The target was large ribosomal subunit protein bL17.

Target sequence: MARKLGRTTDHRMALLRNLASDLIIHERIETTEAKAKELKSVVEKMITLGKRGDLHARRQASSFLYNQEANENESVIQKLFDDVAPRYEDRQGGYTRVLKLGARQGDGANMAIIELV

Starting antibody Fv, numbered sequentially along each chain: VH: QVQLQQSGPRLVRPSQTLSLTCAISGDSINSKKVYWSWIRQSPSRGLEWLGRTRYYSKFYNDYAVSVKSRITVNPDTSRNQFTLQLNSVTPEDTALYYCARQPNPASGGAGDAFDYWGQGTLVTVSS VL: QSALTQPASVSGSPGQSITISCTGTSSDVRAVLLVNWYQQHPDKAPKVLLYETDKRPSGVSSRFSGSKSGNTASLTISGLQAEDQADYHCSSDPNKHTWVFGGGTKLTVL

Structure prediction before any mutation:
Amino acid sequence: MARKLGRTTDHRMALLRNLASDLIIHERIETTEAKAKELKSVVEKMITLGKRGDLHARRQASSFLYNQEANENESVIQKLFDDVAPRYEDRQGGYTRVLKLGARQGDGANMAIIELV
Amino acid sequence: QVQLQQSGPRLVRPSQTLSLTCAISGDSINSKKVYWSWIRQSPSRGLEWLGRTRYYSKFYNDYAVSVKSRITVNPDTSRNQFTLQLNSVTPEDTALYYCARQPNPASGGAGDAFDYWGQGTLVTVSS
Amino acid sequence: QSALTQPASVSGSPGQSITISCTGTSSDVRAVLLVNWYQQHPDKAPKVLLYETDKRPSGVSSRFSGSKSGNTASLTISGLQAEDQADYHCSSDPNKHTWVFGGGTKLTVL
């Protein structure tokens, strides 16, 4: 609770949706270690949907991710299904890794990098 | 075995376009398992990564900020090769140019180091 | 201006151990989270020595080892041999989409 600043479930899910979308866009983000661990399972689930590639999987991913522009002419959903997920066709799980950075200045929060492998 | 064979002119005049080709044998330009890069080396700047092309559902390119406005990397699946095109060159672009392969860890590769390199092409930019 | 700083040169005698450093140019440890090391002999393309800071590809001698402390990654060569005389480069991936190299270190074996 204290580590997560006591946020409600709705606010926490909105944050996770934003962070998951950001991770797909940038492929590497910095956040707290706690958020990175939660984000790992969420984003790996999204990548699994991308690997299925069917309409139902695309709808599930679209209902969770914010479909903003990932680059000049590609949405987050397009990037997930057309670029990110195909990278892992020969792999089951382990699509992300968490690299610990230690405590940050100020509040001492344990920080980490989470990235697509 | 994977081999990268470079070709292209060794002398380019200022303001013109530097163009180099890297022909691939023992691997495919559209392999999802690797990335294909251009890297240059000069005494003043050492090794400098310029850009890459990679293939998943289509080709994607990534470029170094320092050359992003002037560079294009073009894959050619029919000839199994990729080219570097660097516009508006100056004498500061004089360097030894390499093409290189980089394994994709997502496909189970061991890391992302540049494991195969072309022979290098010394390009001089001068009048 | 490289984001990774290496000493311009180092030297050692046969049989000794030497260390080559690779330091990020900011106080942020992200610059050296995962570092690759290359050996380059004169007139040759670079060759991979280490990836992901401390991992050796098949065929690379166990005399080459890597470590990281704070904002500095290190390549250590033990049991120095004449054939180790070469240039050594570190590299990292600062934003997942681009690569940077250190300025290189010339190792002289006395």

Every structure and binding outcome described here was computed, not measured in an experiment.

## Round 1

Heavy-chain S57→T / light-chain A31→Y / light-chain L34→Y improved predicted binding and became the baseline. Light-chain L34 had only rested against target L99. Tyrosine kept that contact and hydrogen-bonded to target R97 and E115, plausibly suiting a patch that mixes hydrophobic and charged groups. Heavy-chain T57 kept serine's bond to the target D82 backbone and also reached target P86. Light-chain Y31 found no stable partner, and CDR-H3 lost contacts with target R87 and R91.

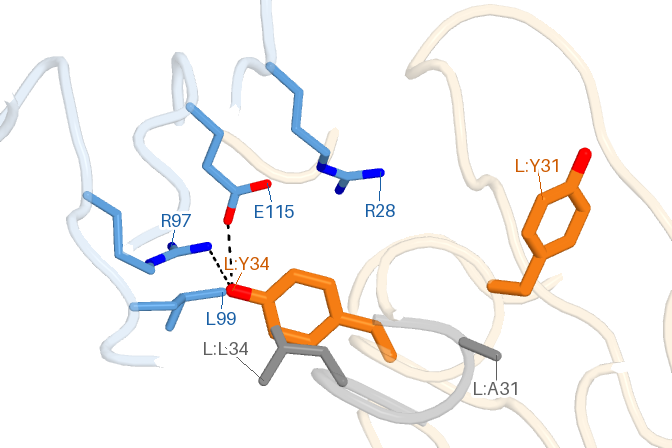
Light-chain L34→Y / A31→Y, with old side chains in gray, new ones in orange, and target R28, R97, L99 and E115 in blue. These views use one predicted model apiece and draw its polar contacts as dashes; the text follows the consensus of the predictions, so the two can differ.

## Round 2

Predicted affinity was higher with heavy-chain Y60→F / light-chain P94→L, and both swaps were kept. Removing the hydroxyl at heavy-chain 60 cost a hydrogen bond to the target D82 backbone, but the ring stayed against target D83. Light-chain 93 and 94 lost their backbone bonds to target R28, while light-chain D93 formed a salt bridge with it. That charge pairing may have outweighed the losses.

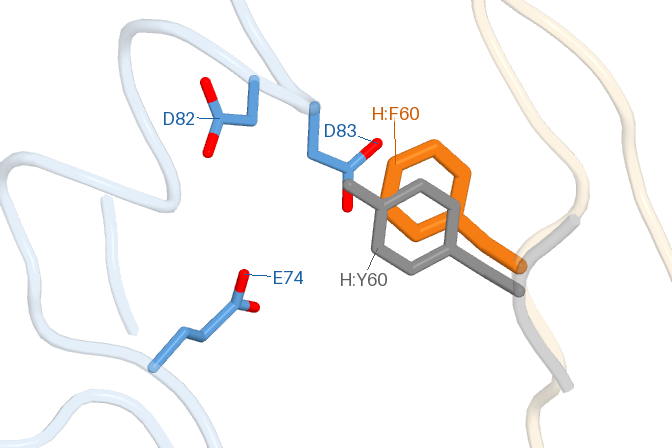
Heavy-chain Y60→F with target E74, D82 and D83.

## Round 3

Heavy-chain R54→Y / heavy-chain F60→N / light-chain Y34→M reduced predicted binding, so the baseline stood. Target D83 lost both its salt bridge to heavy-chain R54 and the ring of heavy-chain F60, and neither replacement held a contact. Light-chain M34 lay against target R97 and L99 but lacked tyrosine's hydrogen bonds to R97 and E115. Either site could explain the decline.

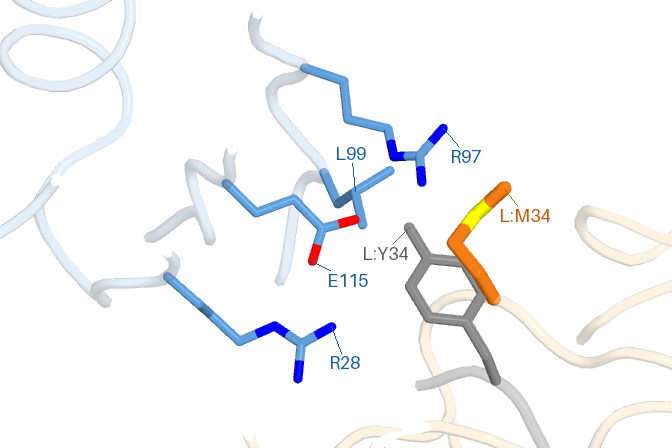
Light-chain Y34→M with target R28, R97, L99 and E115.

## Round 4

With heavy-chain F60→P / light-chain R30→E, the antibody was less likely to bind, by the model, and the swaps were dropped. The binder shifted: heavy-chain P60 met target N71 instead of D83, and heavy-chain K32 lost its salt bridge to target E89. Proline may have distorted CDR-H2. Light-chain R30 had grazed target E30, which could repel the new glutamate.

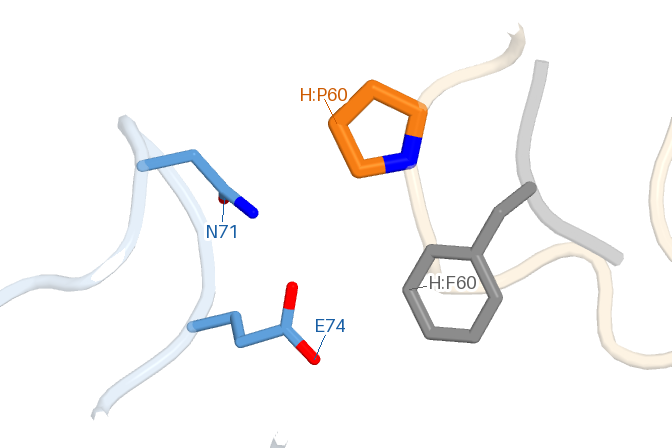
Heavy-chain F60→P with target N71 and E74, the old binder overlaid on the new pose.

## Round 5

Heavy-chain Y35→H / heavy-chain A110→L / light-chain H97→F was predicted to boost binding and became the baseline. Light-chain H97 had hydrogen-bonded to target E27. Phenylalanine gave up that bond but lay across both target H26 and E27, suggesting that broader packing was worth more here. Neither heavy-chain position held a target contact before or after, though indirect effects were possible: heavy-chain T57 and F60 both settled against target D82.

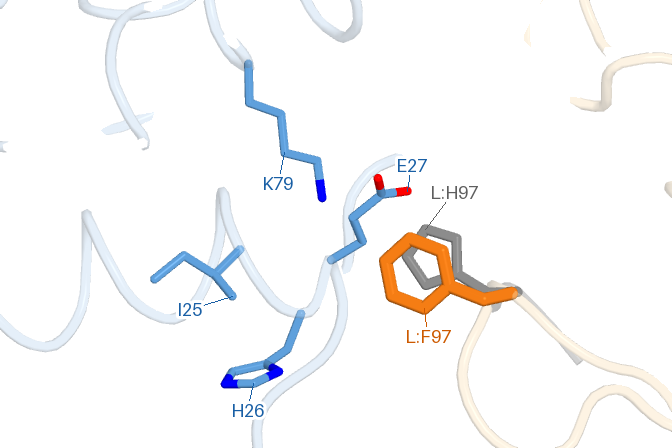
Light-chain H97→F with target I25, H26, E27 and K79.

## Round 6

Predicted affinity was far lower after heavy-chain A106→M / light-chain L33→F / light-chain K96→Q, which was discarded. The complex could not be modelled reliably, leaving only the old contacts as clues. Heavy-chain A106 had sat against target Y88, and light-chain L33 against target R28, L99 and I113, where larger side chains may not have fitted. Light-chain K96 had bonded to the target L116 backbone, a role that shorter, neutral glutamine might fill poorly.

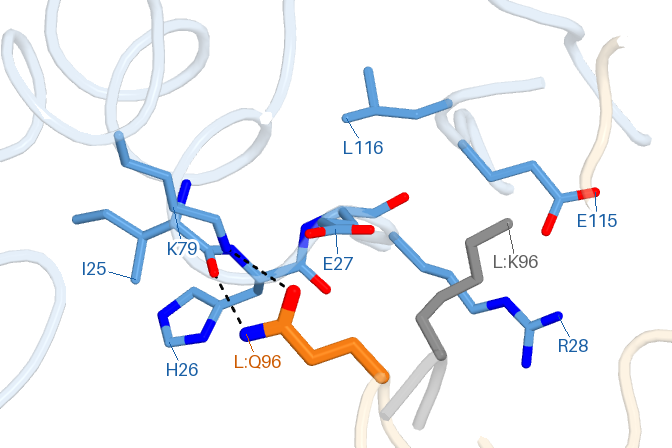
Light-chain K96→Q with target residues including E27, R28, E115 and L116.

## Round 7

Heavy-chain F60→Y / light-chain Y31→A / light-chain F97→H restored three starting residues and reduced predicted binding, so the baseline held. Heavy-chain Y60 hydrogen-bonded to target E74 and the D82 backbone. Light-chain H97 regained its bond to target E27 but left target H26, while light-chain 31 still had no lasting contact. Extra hydrogen bonds need not help, perhaps because polar groups must give up water to form them.

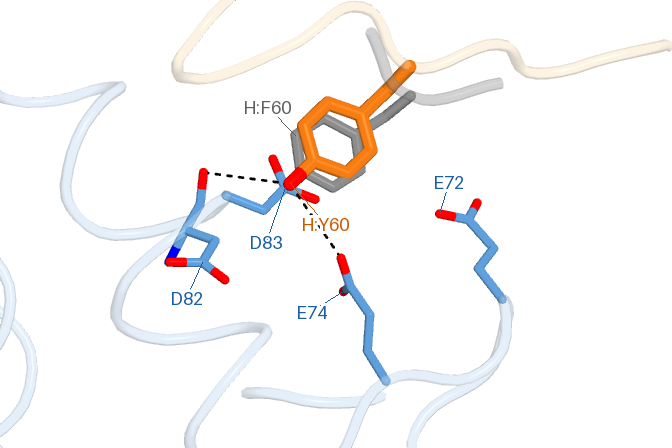
Heavy-chain F60→Y with target E72, E74, D82 and D83.

## Round 8

Light-chain Y34→E / K96→M / F97→Y was predicted to diminish binding sharply and was set aside. Glutamate only brushed target R97, losing tyrosine's bonds to R97 and E115, and its charge may have suited E115 poorly. Methionine still lay along target E27 and R28 but had no amino group to bond to the target L116 backbone. New bonds from light-chain Y97 to target K79 and the I25 backbone did not compensate.

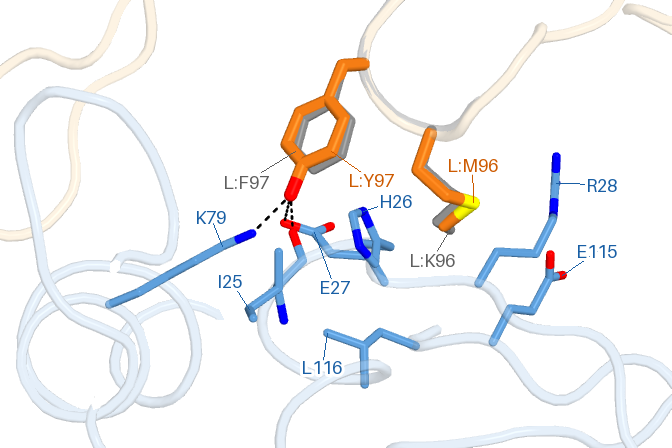
Light-chain K96→M / F97→Y with target residues including I25, E27, R28, K79 and L116.

## Round 9

Heavy-chain V34→A / N104→S made the antibody more likely to bind, by the model, and was carried forward. Heavy-chain N104 had only grazed target R87, while V34 and both replacements had no consistent target contact. Heavy-chain P105 came to rest on target V117. The smaller side chains may have let the loops settle differently, but their own contacts did not explain the gain.

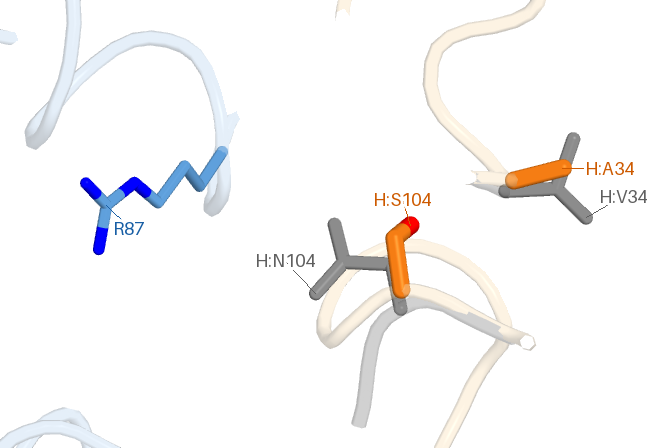
Heavy-chain V34→A / N104→S with target R87.

## Round 10

Predicted binding was greatly reduced by heavy-chain Y56→E / light-chain Y34→W / light-chain D93→W, and none was kept. No trustworthy arrangement of the complex emerged. The swaps removed the heavy-chain ring on target P86 and R87, the light-chain tyrosine bonded to target R97 and E115, and the light-chain charge paired with target R28. Those losses, or the bulk of two tryptophans, could have been responsible.

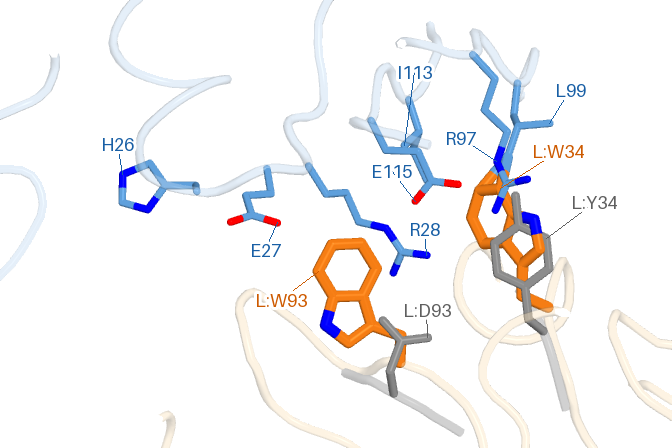
Light-chain Y34→W / D93→W with target residues including R28, R97, L99 and E115.

## Round 11

Heavy-chain R54→H / light-chain Y34→R / light-chain D93→W gave much lower predicted affinity, leaving the baseline in place. Light-chain R34 paired with target E115 but brought positive charge close to target R97, a conflict that neutral tyrosine avoided. Light-chain W93 traded the salt bridge to target R28 for packing and a backbone bond, and light-chain K96 lost its hold on target L116. Heavy-chain H54 offered target D83 a hydrogen bond in place of a salt bridge.

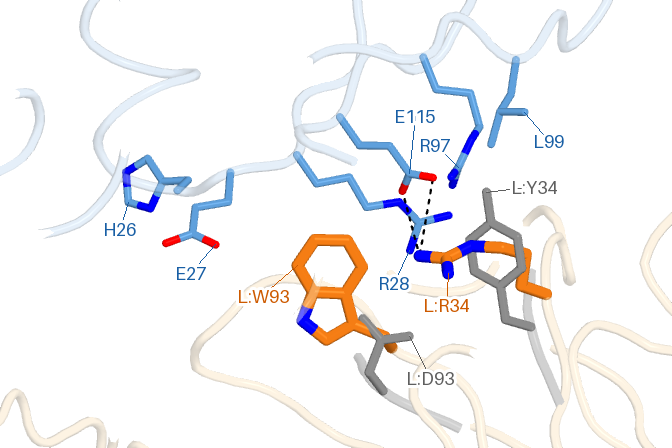
Light-chain Y34→R / D93→W with target residues including E27, R28, R97 and E115.

## Round 12

Predicted binding was essentially unchanged by heavy-chain R54→Y / T57→R / F60→R, so the baseline stayed. Heavy-chain 54 lost its salt bridge to target D83, but the new R60 paired with target D83 and E74, and the new R57 with target D82. This acidic patch apparently accepted positive charge from other CDR-H2 positions, although the added salt bridges brought no net gain.

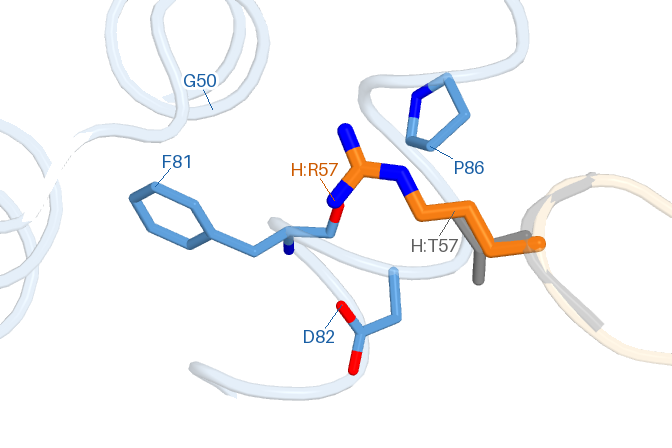
Heavy-chain T57→R with target G50, F81, D82 and P86.

## Round 13

Heavy-chain T57→V / light-chain V29→L left predicted affinity about level and was not adopted. Valine resembles threonine in shape but lacks the hydroxyl. It stayed against target D82 while losing the backbone bond there and the contact with target P86, so those interactions seemed dispensable. The light-chain swap lost only a glancing contact with target L101.

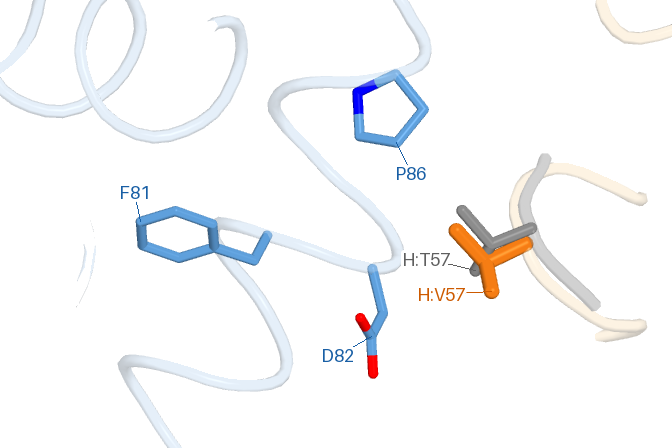
Heavy-chain T57→V with target F81, D82 and P86.

## Round 14

With heavy-chain Y56→R / heavy-chain F60→L / light-chain K96→R, the antibody was far less likely to bind, by the model, and the baseline was retained. Heavy-chain R56 still lay against target P86 and R87, but probably repelled the latter. Heavy-chain L60 touched target D83 without reaching D82 as phenylalanine had. Light-chain R96 kept the target L116 bond and paired with target E115, yet also brought its charge near target R87.

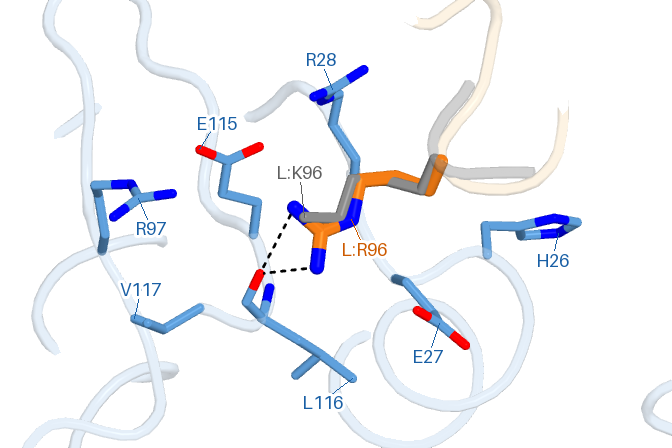
Light-chain K96→R with target residues including E27, R28, R97, E115 and L116.

## Round 15

Light-chain L33→Y / K96→R was predicted to diminish binding and was dropped. Tyrosine kept leucine's contacts with target R28 and I113 but lost L99, suggesting a poorer fit to that hydrophobic patch. Arginine again preserved the target L116 bond and added a salt bridge to target E115. Because the swaps came together, the cost could not be assigned to either.

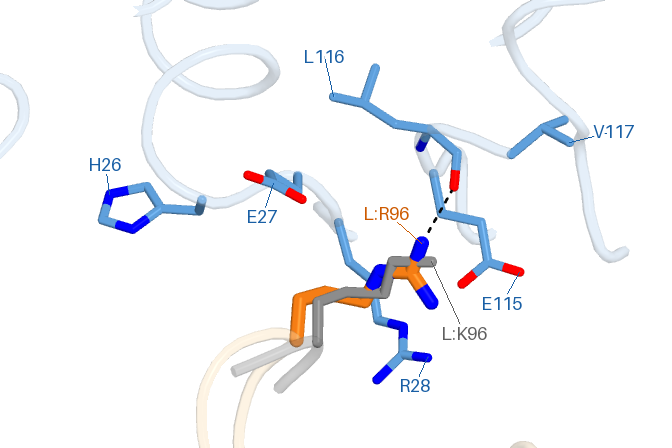
Light-chain K96→R with target residues including E27, R28, E115 and L116.

## Round 16

After heavy-chain Y56→T / light-chain R30→K, predicted binding was about the same, and the baseline remained. Threonine replaced the ring's packing on target P86 and R87 with hydrogen bonds to target D83 and the D82 backbone, possibly an even trade. Lysine left target I113 but kept the salt bridge to target E30.

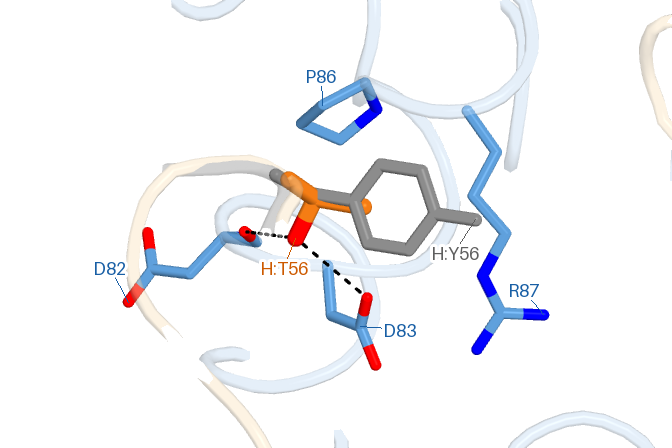
Heavy-chain Y56→T with target D82, D83, P86 and R87.

## The resulting design

The best design came from round 9, and its predicted binding was greatly improved over the start, with a confidently modelled interface. It carried heavy-chain V34→A / Y35→H / S57→T / Y60→F / N104→S / A110→L and light-chain A31→Y / L34→Y / P94→L / H97→F.

Final sequence: VH: QVQLQQSGPRLVRPSQTLSLTCAISGDSINSKKAHWSWIRQSPSRGLEWLGRTRYYTKFFNDYAVSVKSRITVNPDTSRNQFTLQLNSVTPEDTALYYCARQPSPASGGLGDAFDYWGQGTLVTVSS VL: QSALTQPASVSGSPGQSITISCTGTSSDVRYVLYVNWYQQHPDKAPKVLLYETDKRPSGVSSRFSGSKSGNTASLTISGLQAEDQADYHCSSDLNKFTWVFGGGTKLTVL

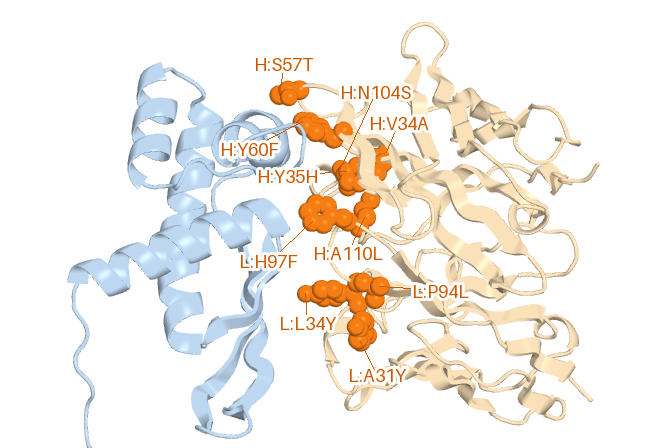
The whole final complex, with the target pale blue, the binder pale orange, and side chains that differ from the start as orange spheres.

## What the predictions favored

No swap was tested alone, so these preferences are inferences.

On the light chain, the predictions favored tyrosine at 34, a neutral residue able to bond to both target R97 and E115. They also favored aspartate at 93 for target R28, lysine at 96 for the target L116 backbone, and a positive charge at 30 for target E30. Leucine at 33 suited target L99 and I113, and phenylalanine at 97 suited target H26 and E27.

On the heavy chain, they favored phenylalanine at 60 against target D82 and D83, with R54 supplying positive charge, although arginines at 57 and 60 together served about as well. Position 56 accepted neutral tyrosine or threonine, and 57 was tolerant. Heavy-chain K32 and P105, never varied, met target E89 and V117.

The predictions argued against charge at heavy-chain 56 or light-chain 34, proline at heavy-chain 60, an acid at light-chain 30, aromatic bulk at light-chain 33 or 93, and replacing light-chain K96. They favored side chains that fitted the surrounding shape and charges over those that simply added hydrogen bonds or salt bridges.